Client: The target is a PAS fold-4 domain-containing protein from Chromatiaceae.

Target sequence: MTEQADRPRCVHRINADGRISFVNDHWLAFASNNGYETSRTLVLGQALIDAISDEETQHIYAQLIERVCASGRAIRFGYRCDAPDRRRWMQMRMHRLPASEEIEFASELLHEEPRPPVALIHPPRPPSPPEDVLSMCSWCKAVLAEQSWVEIEQAVIKLRLFVADGMPRISHGICPDCKDRLLAGESTS

Starting minibinder: SFEDQVNWPVAYVMAVIRYLEKQAAEAGGGAEALNRRIERLKALLQELRALFLEKNELVASGRASREEIRRVKRRIREVAFEVYRVLAQ

The predicted pose of the binder on its target:
């Protein structure tokens, strides 16, 4: 039987306890190529919720998981999975595996655009004053600038983020449009 | 989820190296200073990758002391600061 590990999908699964029970080779390669230093041994057994930094995204994933379990139907949604030098539009498919209590998450790249690297990490600057915190949506990667959610490139211009005095730190959350879309049960099939 | 676990200093340095290598290739001859800068960044990248792997191993074990994790985080900050120094030159 031909192994499907080389297909362009990142796959992971969680068991009934919400812990990662499987990752495919493409998932591991994608992680390494995007700066997540890990291994299959380190990833297996971790609680999925512990990999999510903001409470609203944790809540949304909990609701999506409940919906998949209750309905037995697959859920699909679009999201961004950016790198500093790439914008990526992804589609997630979540479904319950027929023979087990596991839920499978499969991510497929729909479209990718290169960009000049965006500096998203700000080192401490002695004796600099504390840095402002910049809000970014975990789902569409829009950044809150001047009361609107915009692409990071626009936020750099609006907030003058590459000025020599420093870059703000990133705080992840969810923008209103993504919150409405994901909680309304959007399907992109 | 996956993106929440990305070590952004590593991802950023990787992206910058790719960008600078492209510029060095397009310049042809006379890119010696740029190539030296790229080599310094690659060395810092390797150190960052090792430090983030160590941090991730300590966190995943559930038995690392706060002091052990603090030491690794401090070292990450020092190396990340050196990256910014190289980029500011």
């Amino acid at each position: 039987m031909t192994e499907q590990a080389d297909r362009p999908r990142c796959v992971h699964r969680i068991n009934a306890d919400g812990r990662i029970s499987f990752v495919n080779d493409h998932w591991l390669a994608f992680a390494s190529n995007n700066g997540y230093e890990t291994s299959r041994t380190l990833v297996l057994g971790q609680a999925l919720i512990d990999a999510i930094s903001d409470e609203e995204t944790q809540h949304i994933y909990a609701q999506l998981i409940e919906r998949v379990c209750a309905s037995g139907r697959a859920i699909r949604f679009g999201y961004r999975c950016d790198a500093p030098d790439r914008r990526r539009w992804m589609q997630m498919r979540m479904h319950r595996l027929p023979a087990s209590e596991e839920i499978e998450f499969a991510s497929e790249l729909l479209h990718e655009e290169p960009r000049p690297p965006v500096a998203l990490i700000h080192p401490p600057r002695p004796p600099s004053p504390p840095e402002d915190v910049l809000s970014m949506c975990s789902w569409c990667k829009a950044v809150l600038a001047e009361q609107s959610w915009v692409e990071i490139e626009q936020a750099v211009i609006k907030l003058r983020l590459f000025v020599a005095d420093g870059m703000p730190r990133i705080s992840h959350g969810i923008c209103p449009d993504c919150k409405d879309r994901l909680l309304a049960g959007e399907s992109t099939s | 989820s996956f993106e929440d676990q990305v070590n952004w200093p590593v991802a950023y340095v990787m992206a910058v190296i790719r960008y600078l290598e492209k510029q060095a290739a397009e310049a042809g001859g006379g890119a010696e200073a740029l190539n030296r800068r790229i080599e310094r960044l690659k060395a810092l990248l390797q150190e960052l990758r090792a430090l983030f792997l160590e941090k991730n191993e300590l966190v995943a074990s559930g038995r690392a002391s706060r002091e052990e994790i603090r030491r690794v985080k401090r070292r990450i900050r020092e190396v990340a600061f050196e990256v910014y120094r190289v980029l500011a030159q």

Consultant: All structures and outcomes here come from computational prediction, not from an assay.

Client: Binder M14, in helix 1, packs against target N33, while V83 in helix 3 makes no steady contact. Is M14R/V83I harmful or helpful to the complex?

Consultant: Harmful, by prediction. R14 hydrogen-bonds to the backbone of target S32 and N33 and forms a salt bridge with E37, while I83 stays unengaged. Binder A15 loses target P84, but the contacts don't clearly explain the decline.

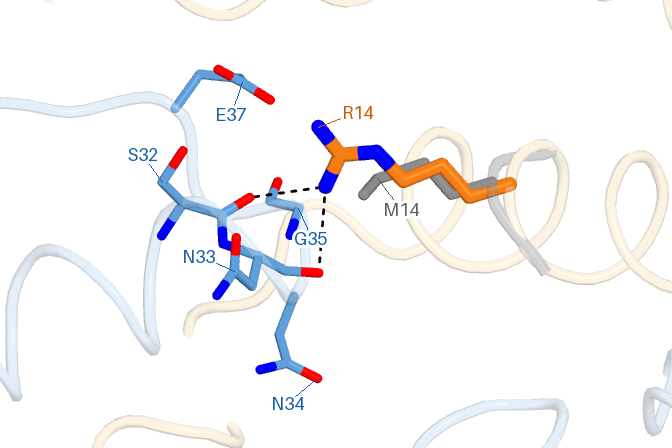
M14R near target S32, N33 and E37, with the old side chain gray, the new one orange and target residues blue. Dashes in these pictures mark polar contacts in a single prediction; a bond that most other predictions lack is treated as absent in the text.

Client: Binder loop residue D4 contacts target I52 and S53, near the like-charged D54; A15 in helix 1 touches target P84, D85 and P117. Does the D4R/A15L variant bind less well than the start?

Consultant: Yes, it is predicted to bind far less well. No reliable pose emerges, and neither replacement can be blamed alone.

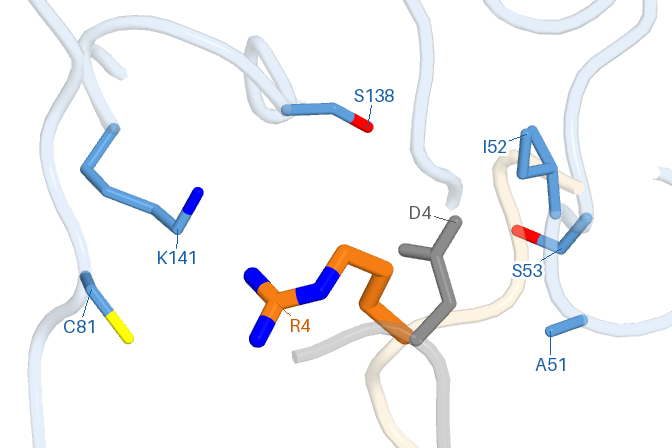
D4R laid onto the earlier pose, near target I52, S53 and K141.

Client: Binder loop residue E3 contacts target C81 and D82 and pairs with K141; L53 in helix 2 touches target E37. How does E3P/L53I change affinity?

Consultant: It is predicted to raise it, making this the working design. The pose shifts: P3 meets target W27, I53 keeps E37, and binder N7 switches its backbone-to-backbone hydrogen bond from target G35 to N34. Proline may stiffen the loop usefully, though its effect isn't isolated.

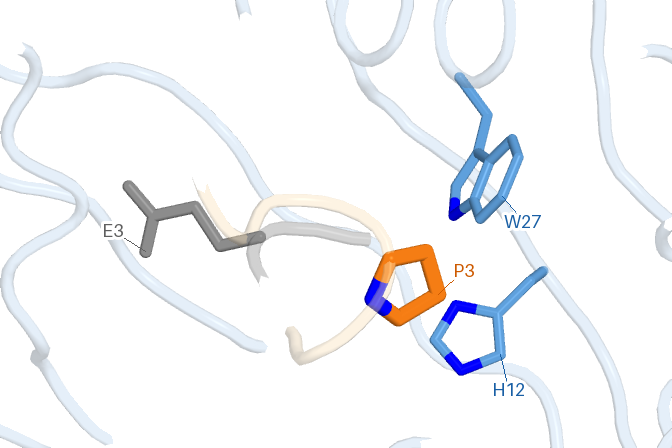
E3P near target H12 and W27, with the old binder laid onto the new pose.

Client: Binder A15 now rests against target D85 and P117. How does the A15R variant compare with the working design?

Consultant: Its predicted affinity falls far short, with no dependable pose. Although arginine could pair with D85, there is probably room only for a small side chain.

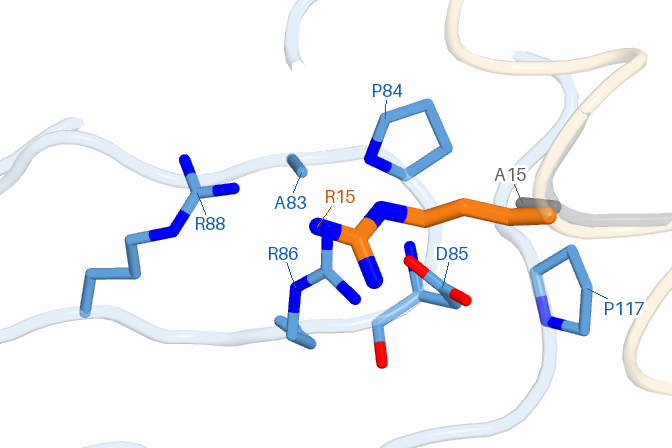
A15R laid onto the earlier pose, near target P84, D85 and P117.

Client: Binder M14 touches target N33, and F81 in helix 3 grazes target D165. Would switching to M14Y/F81W improve our hit?

Consultant: No, a predicted setback. W81 lies against target P123 and P124, but Y14 only brushes S32, N33 and E37. Losing methionine's flexible fit may outweigh the added packing.

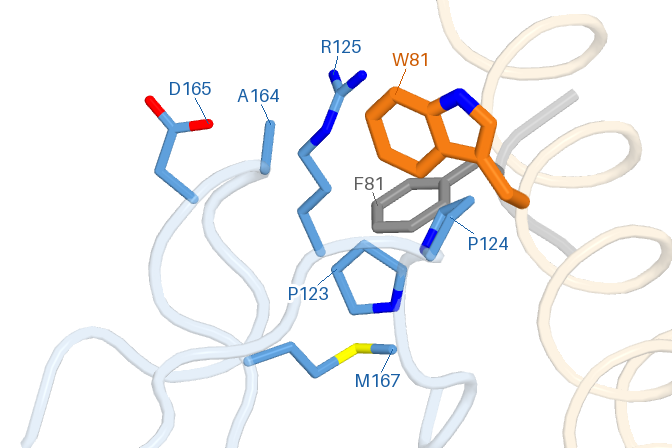
F81W near target P123, P124 and D165.

Client: Binder A15 sits against target D85 and P117, while I76 in helix 3 has no lasting contact. Does A15L/I76V make a better or worse binder?

Consultant: A far worse one in the prediction, with no trustworthy pose. I76V may contribute, but every variant enlarging A15 fares this way, suggesting crowding.

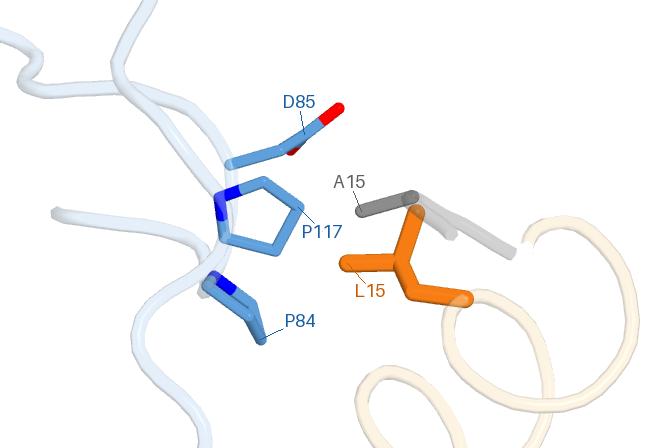
A15L near target P84, D85 and P117.

Client: Binder I53 leans on target E37. Is I53R harmful or helpful?

Consultant: It is predicted to help, and joins the working design. R53 forms a salt bridge with E37, which binder F52 now also touches. A positive side chain likely suits this acidic residue better than a hydrocarbon does.

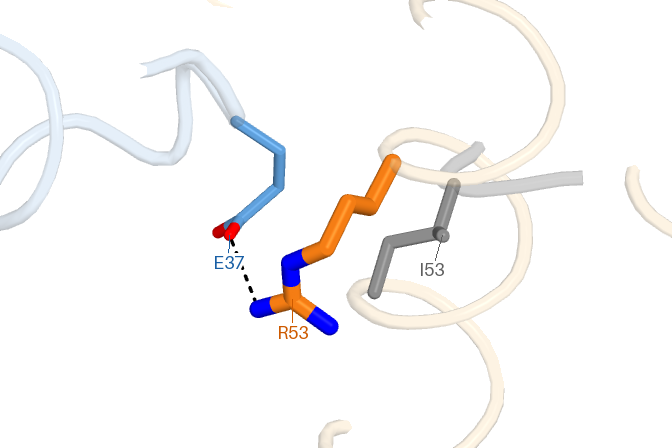
I53R beside target E37.

Client: Binder loop residue N7 hydrogen-bonds to the backbone of target N34 and G35; V16 in helix 1 touches target P117. Does the N7E/V16W variant bind less well?

Consultant: Yes, far less well, as modelled. The pose moves, with E7 touching target Y36 and bonding to E37's backbone. W16 keeps P117, but binder Y12 loses it, and binder W8 loses its bond to target V118. Either altered hydrogen bonding or added bulk could displace the helix.

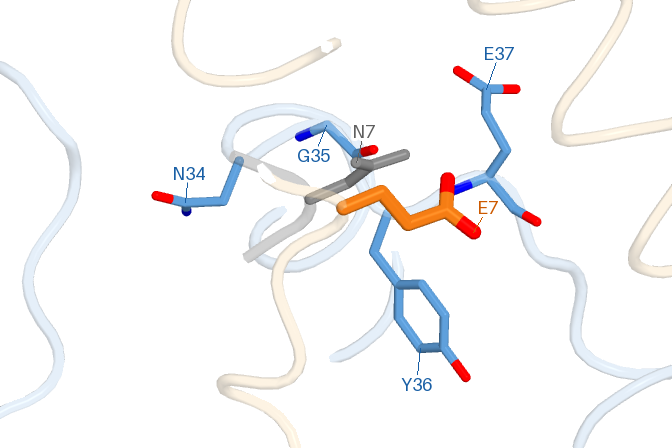
N7E near target N34, G35, Y36 and E37.

Client: Binder D4 now only skims target Y36; R49 in helix 2 hydrogen-bonds to target S32 and pairs with E37. How does D4Y/R49Y change affinity?

Consultant: It lowers predicted affinity. Y4 reaches target Y79, M92 and K141, but Y49 merely rests against E37. Losing arginine's salt bridge and hydrogen bonds may cost more than the loop gains.

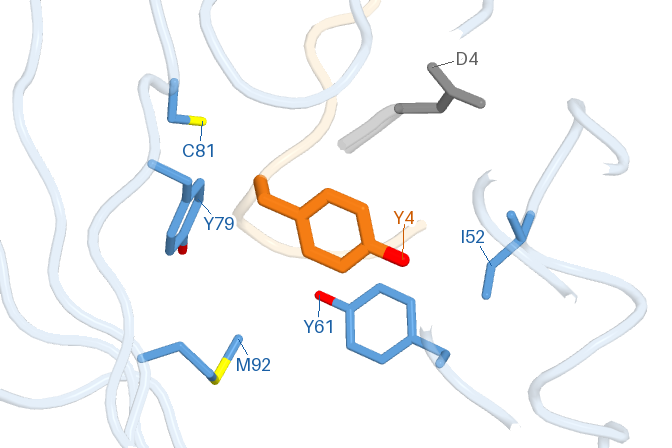
D4Y near target Y79 and M92, with the old binder laid onto the new pose.

Client: In the binder's loop, Q5 touches target W27 and V6 touches target N34. How does Q5Y/V6L compare with the working design?

Consultant: It falls far short in computed affinity. Y5 meets target residues including F30, Y36 and C81, while L6 contacts D82 and M136. The pose shifts and binder N7 loses its bonds to target N34 and G35, so the larger residues may pull the loop away from that anchor.

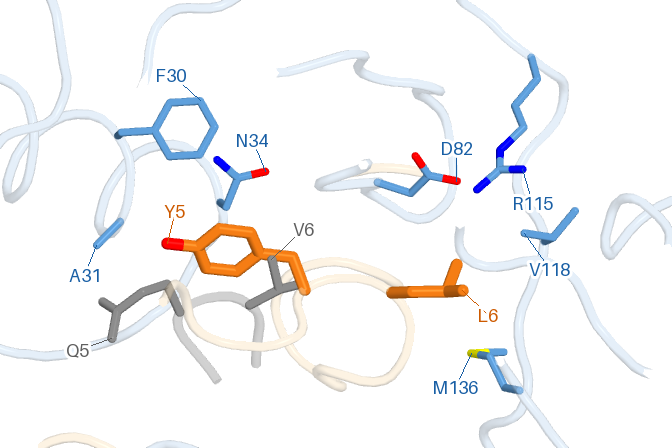
Q5Y/V6L near target F30, N34, D82 and M136, with the old binder laid onto the new pose.

Client: Binder D4 grazes target Y36, and A80 in helix 3 scarcely reaches target I121. Would switching to D4P/A80L improve our hit?

Consultant: Yes, a predicted improvement, and it becomes the working design. P4 nestles against target C10, F30 and S107, and L80 against I121. Binder S1 gains hydrogen bonds to target S53 and S138, while binder F2 leaves target H12, I20 and W27. Better nonpolar packing at either replaced position could explain the gain.

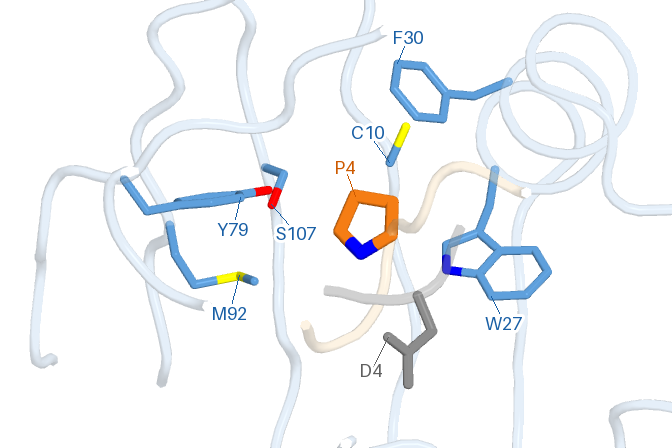
D4P near target C10, F30 and S107, with the old binder laid onto the new pose.

Client: Binder P3 now touches target L48 and A51, and R53 pairs with target E37. Does P3D/R53S make a better or worse binder?

Consultant: A worse one, by prediction. D3 touches target C81 and pairs with K141, but S53 hardly reaches E37, and binder S1 loses some hydrogen bonds. The new salt bridge apparently cannot repay these losses.

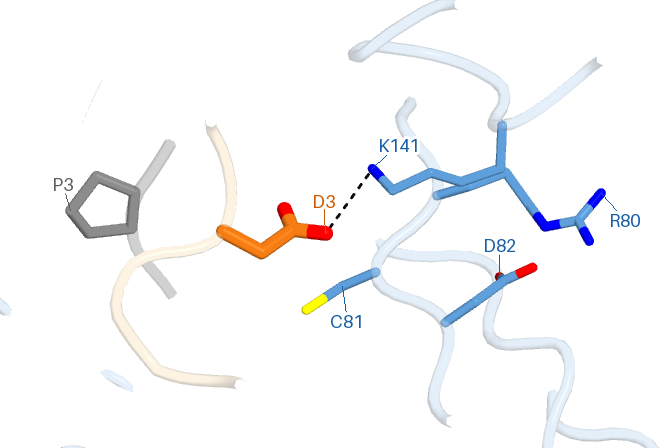
P3D near target C81 and K141, with the old binder laid onto the new pose.

Client: Binder V10 in helix 1 lies against target G35, and R77 in helix 3 brushes target P124. Is V10K/R77Y harmful or helpful?

Consultant: It is predicted to be very harmful. K10 bonds to G35's backbone and Y77 covers target H122, P123 and P124. However, binder N7 loses its bond to G35, and binder R49 a bond to target S32. Lysine may disturb that network, though its role isn't isolated.

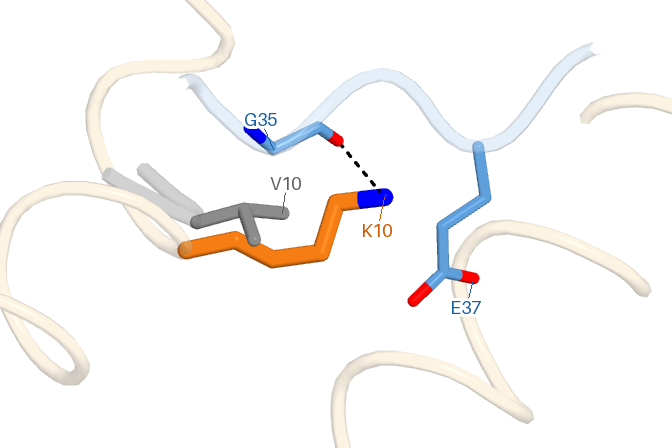
V10K near target G35 and E37.

Client: In helix 1, binder W8 contacts target D82, A83, P84 and L120 and bonds to V118's backbone; binder R18 pairs with target D85. Does the W8R/R18S variant bind less well?

Consultant: Yes, expected binding is far weaker. R8 turns to target H172, and S18 has no stable partner. Losing the ring's packing, the salt bridge or both is the likely cause.

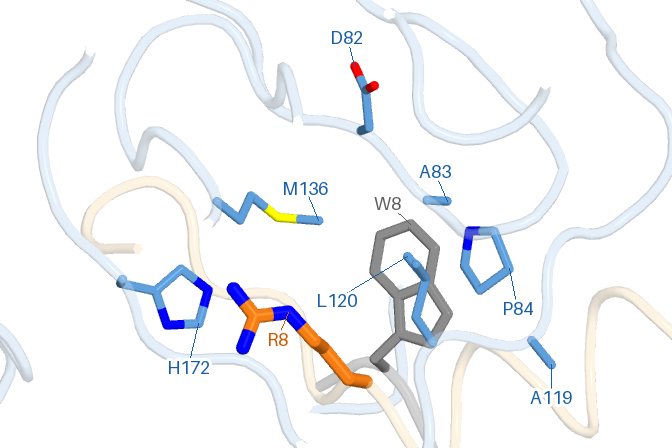
W8R near target P84, L120 and H172.

Client: At the binder's N-terminus, S1 bonds through its backbone to target S53 and S138, and F2 sits among target Y61, F77, Y79 and W139. How does S1L/F2Y change affinity?

Consultant: It is expected to lower it. L1 makes only glancing contacts, and Y2 moves to target H12, L48, A51 and I52, keeping Y61. The aromatic pocket may disfavor a hydroxyl, or leucine may unseat the terminus.

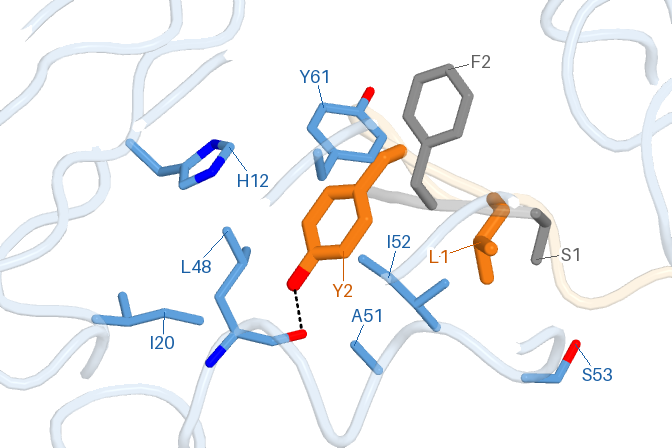
S1L/F2Y near target H12, L48, S53 and Y61.

Client: Binder W8 spans the target patch around P84 and L120. How does W8S alone compare with the working design?

Consultant: Its modelled affinity falls far short. S8 only grazes target N34 and G35, the pose shifts, and binder S1 loses its hydrogen bonds. Tryptophan's broad ring and its bond to target V118 probably help position the whole N-terminal segment.

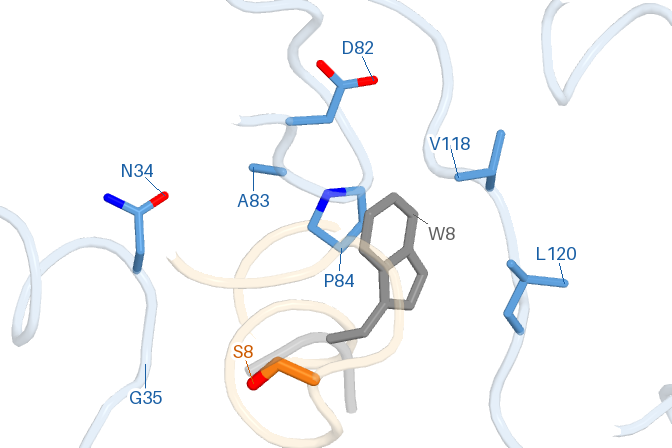
W8S near target N34, G35, P84, V118 and L120.

Client: Binder F81 now rests on target P124. Would switching to F81V improve our hit?

Consultant: No, it is a lateral change in the prediction, so F81 stays. V81 still touches P124, and binder Y84 gains target I121. This contact apparently needs no aromatic ring.

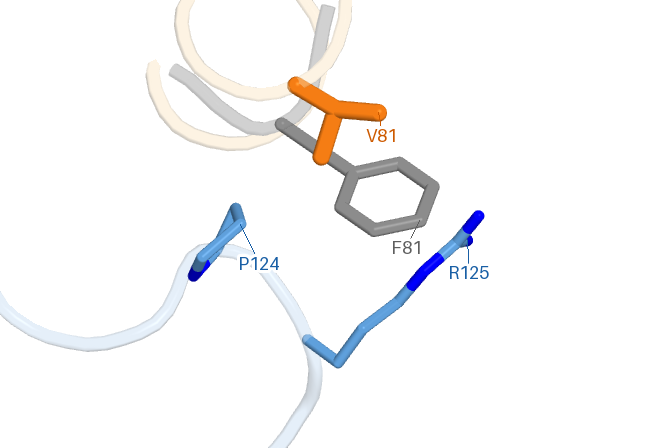
F81V near target P124 and R125.

Client: Which design is best overall?

Consultant: The one carrying E3P/D4P/L53R/A80L, which has a confidently modelled interface and is predicted to bind far better than the start.

Its sequence: SFPPQVNWPVAYVMAVIRYLEKQAAEAGGGAEALNRRIERLKALLQELRALFREKNELVASGRASREEIRRVKRRIREVLFEVYRVLAQ

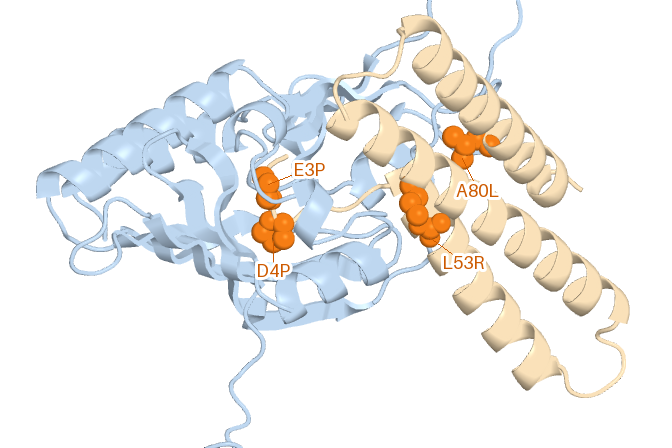
The final complex, with the target pale blue, the binder pale orange and side chains differing from the start as orange spheres.

Client: What does this target want from a binder?

Consultant: The predictions favor an N-terminal loop with F2 in the target's aromatic pocket, prolines rather than acids at positions 3 and 4, and hydrogen bonds from S1 and N7. In helix 1, they favor tryptophan at 8 against target P84 and L120, and a small residue at 15 against D85 and P117. Arginines at binder positions 49 and 53 complement target E37, as R18 does target D85. In helix 3, leucine at 80 meets target I121, while position 81 accepts phenylalanine or valine.

They disfavor enlarging binder A15, shrinking W8, removing those arginines, or gaining contacts at the expense of N7's hydrogen bonds. The evidence is clearest at positions 8, 15, 53 and 81, where single replacements isolate the effect; the rest is inferred from paired replacements.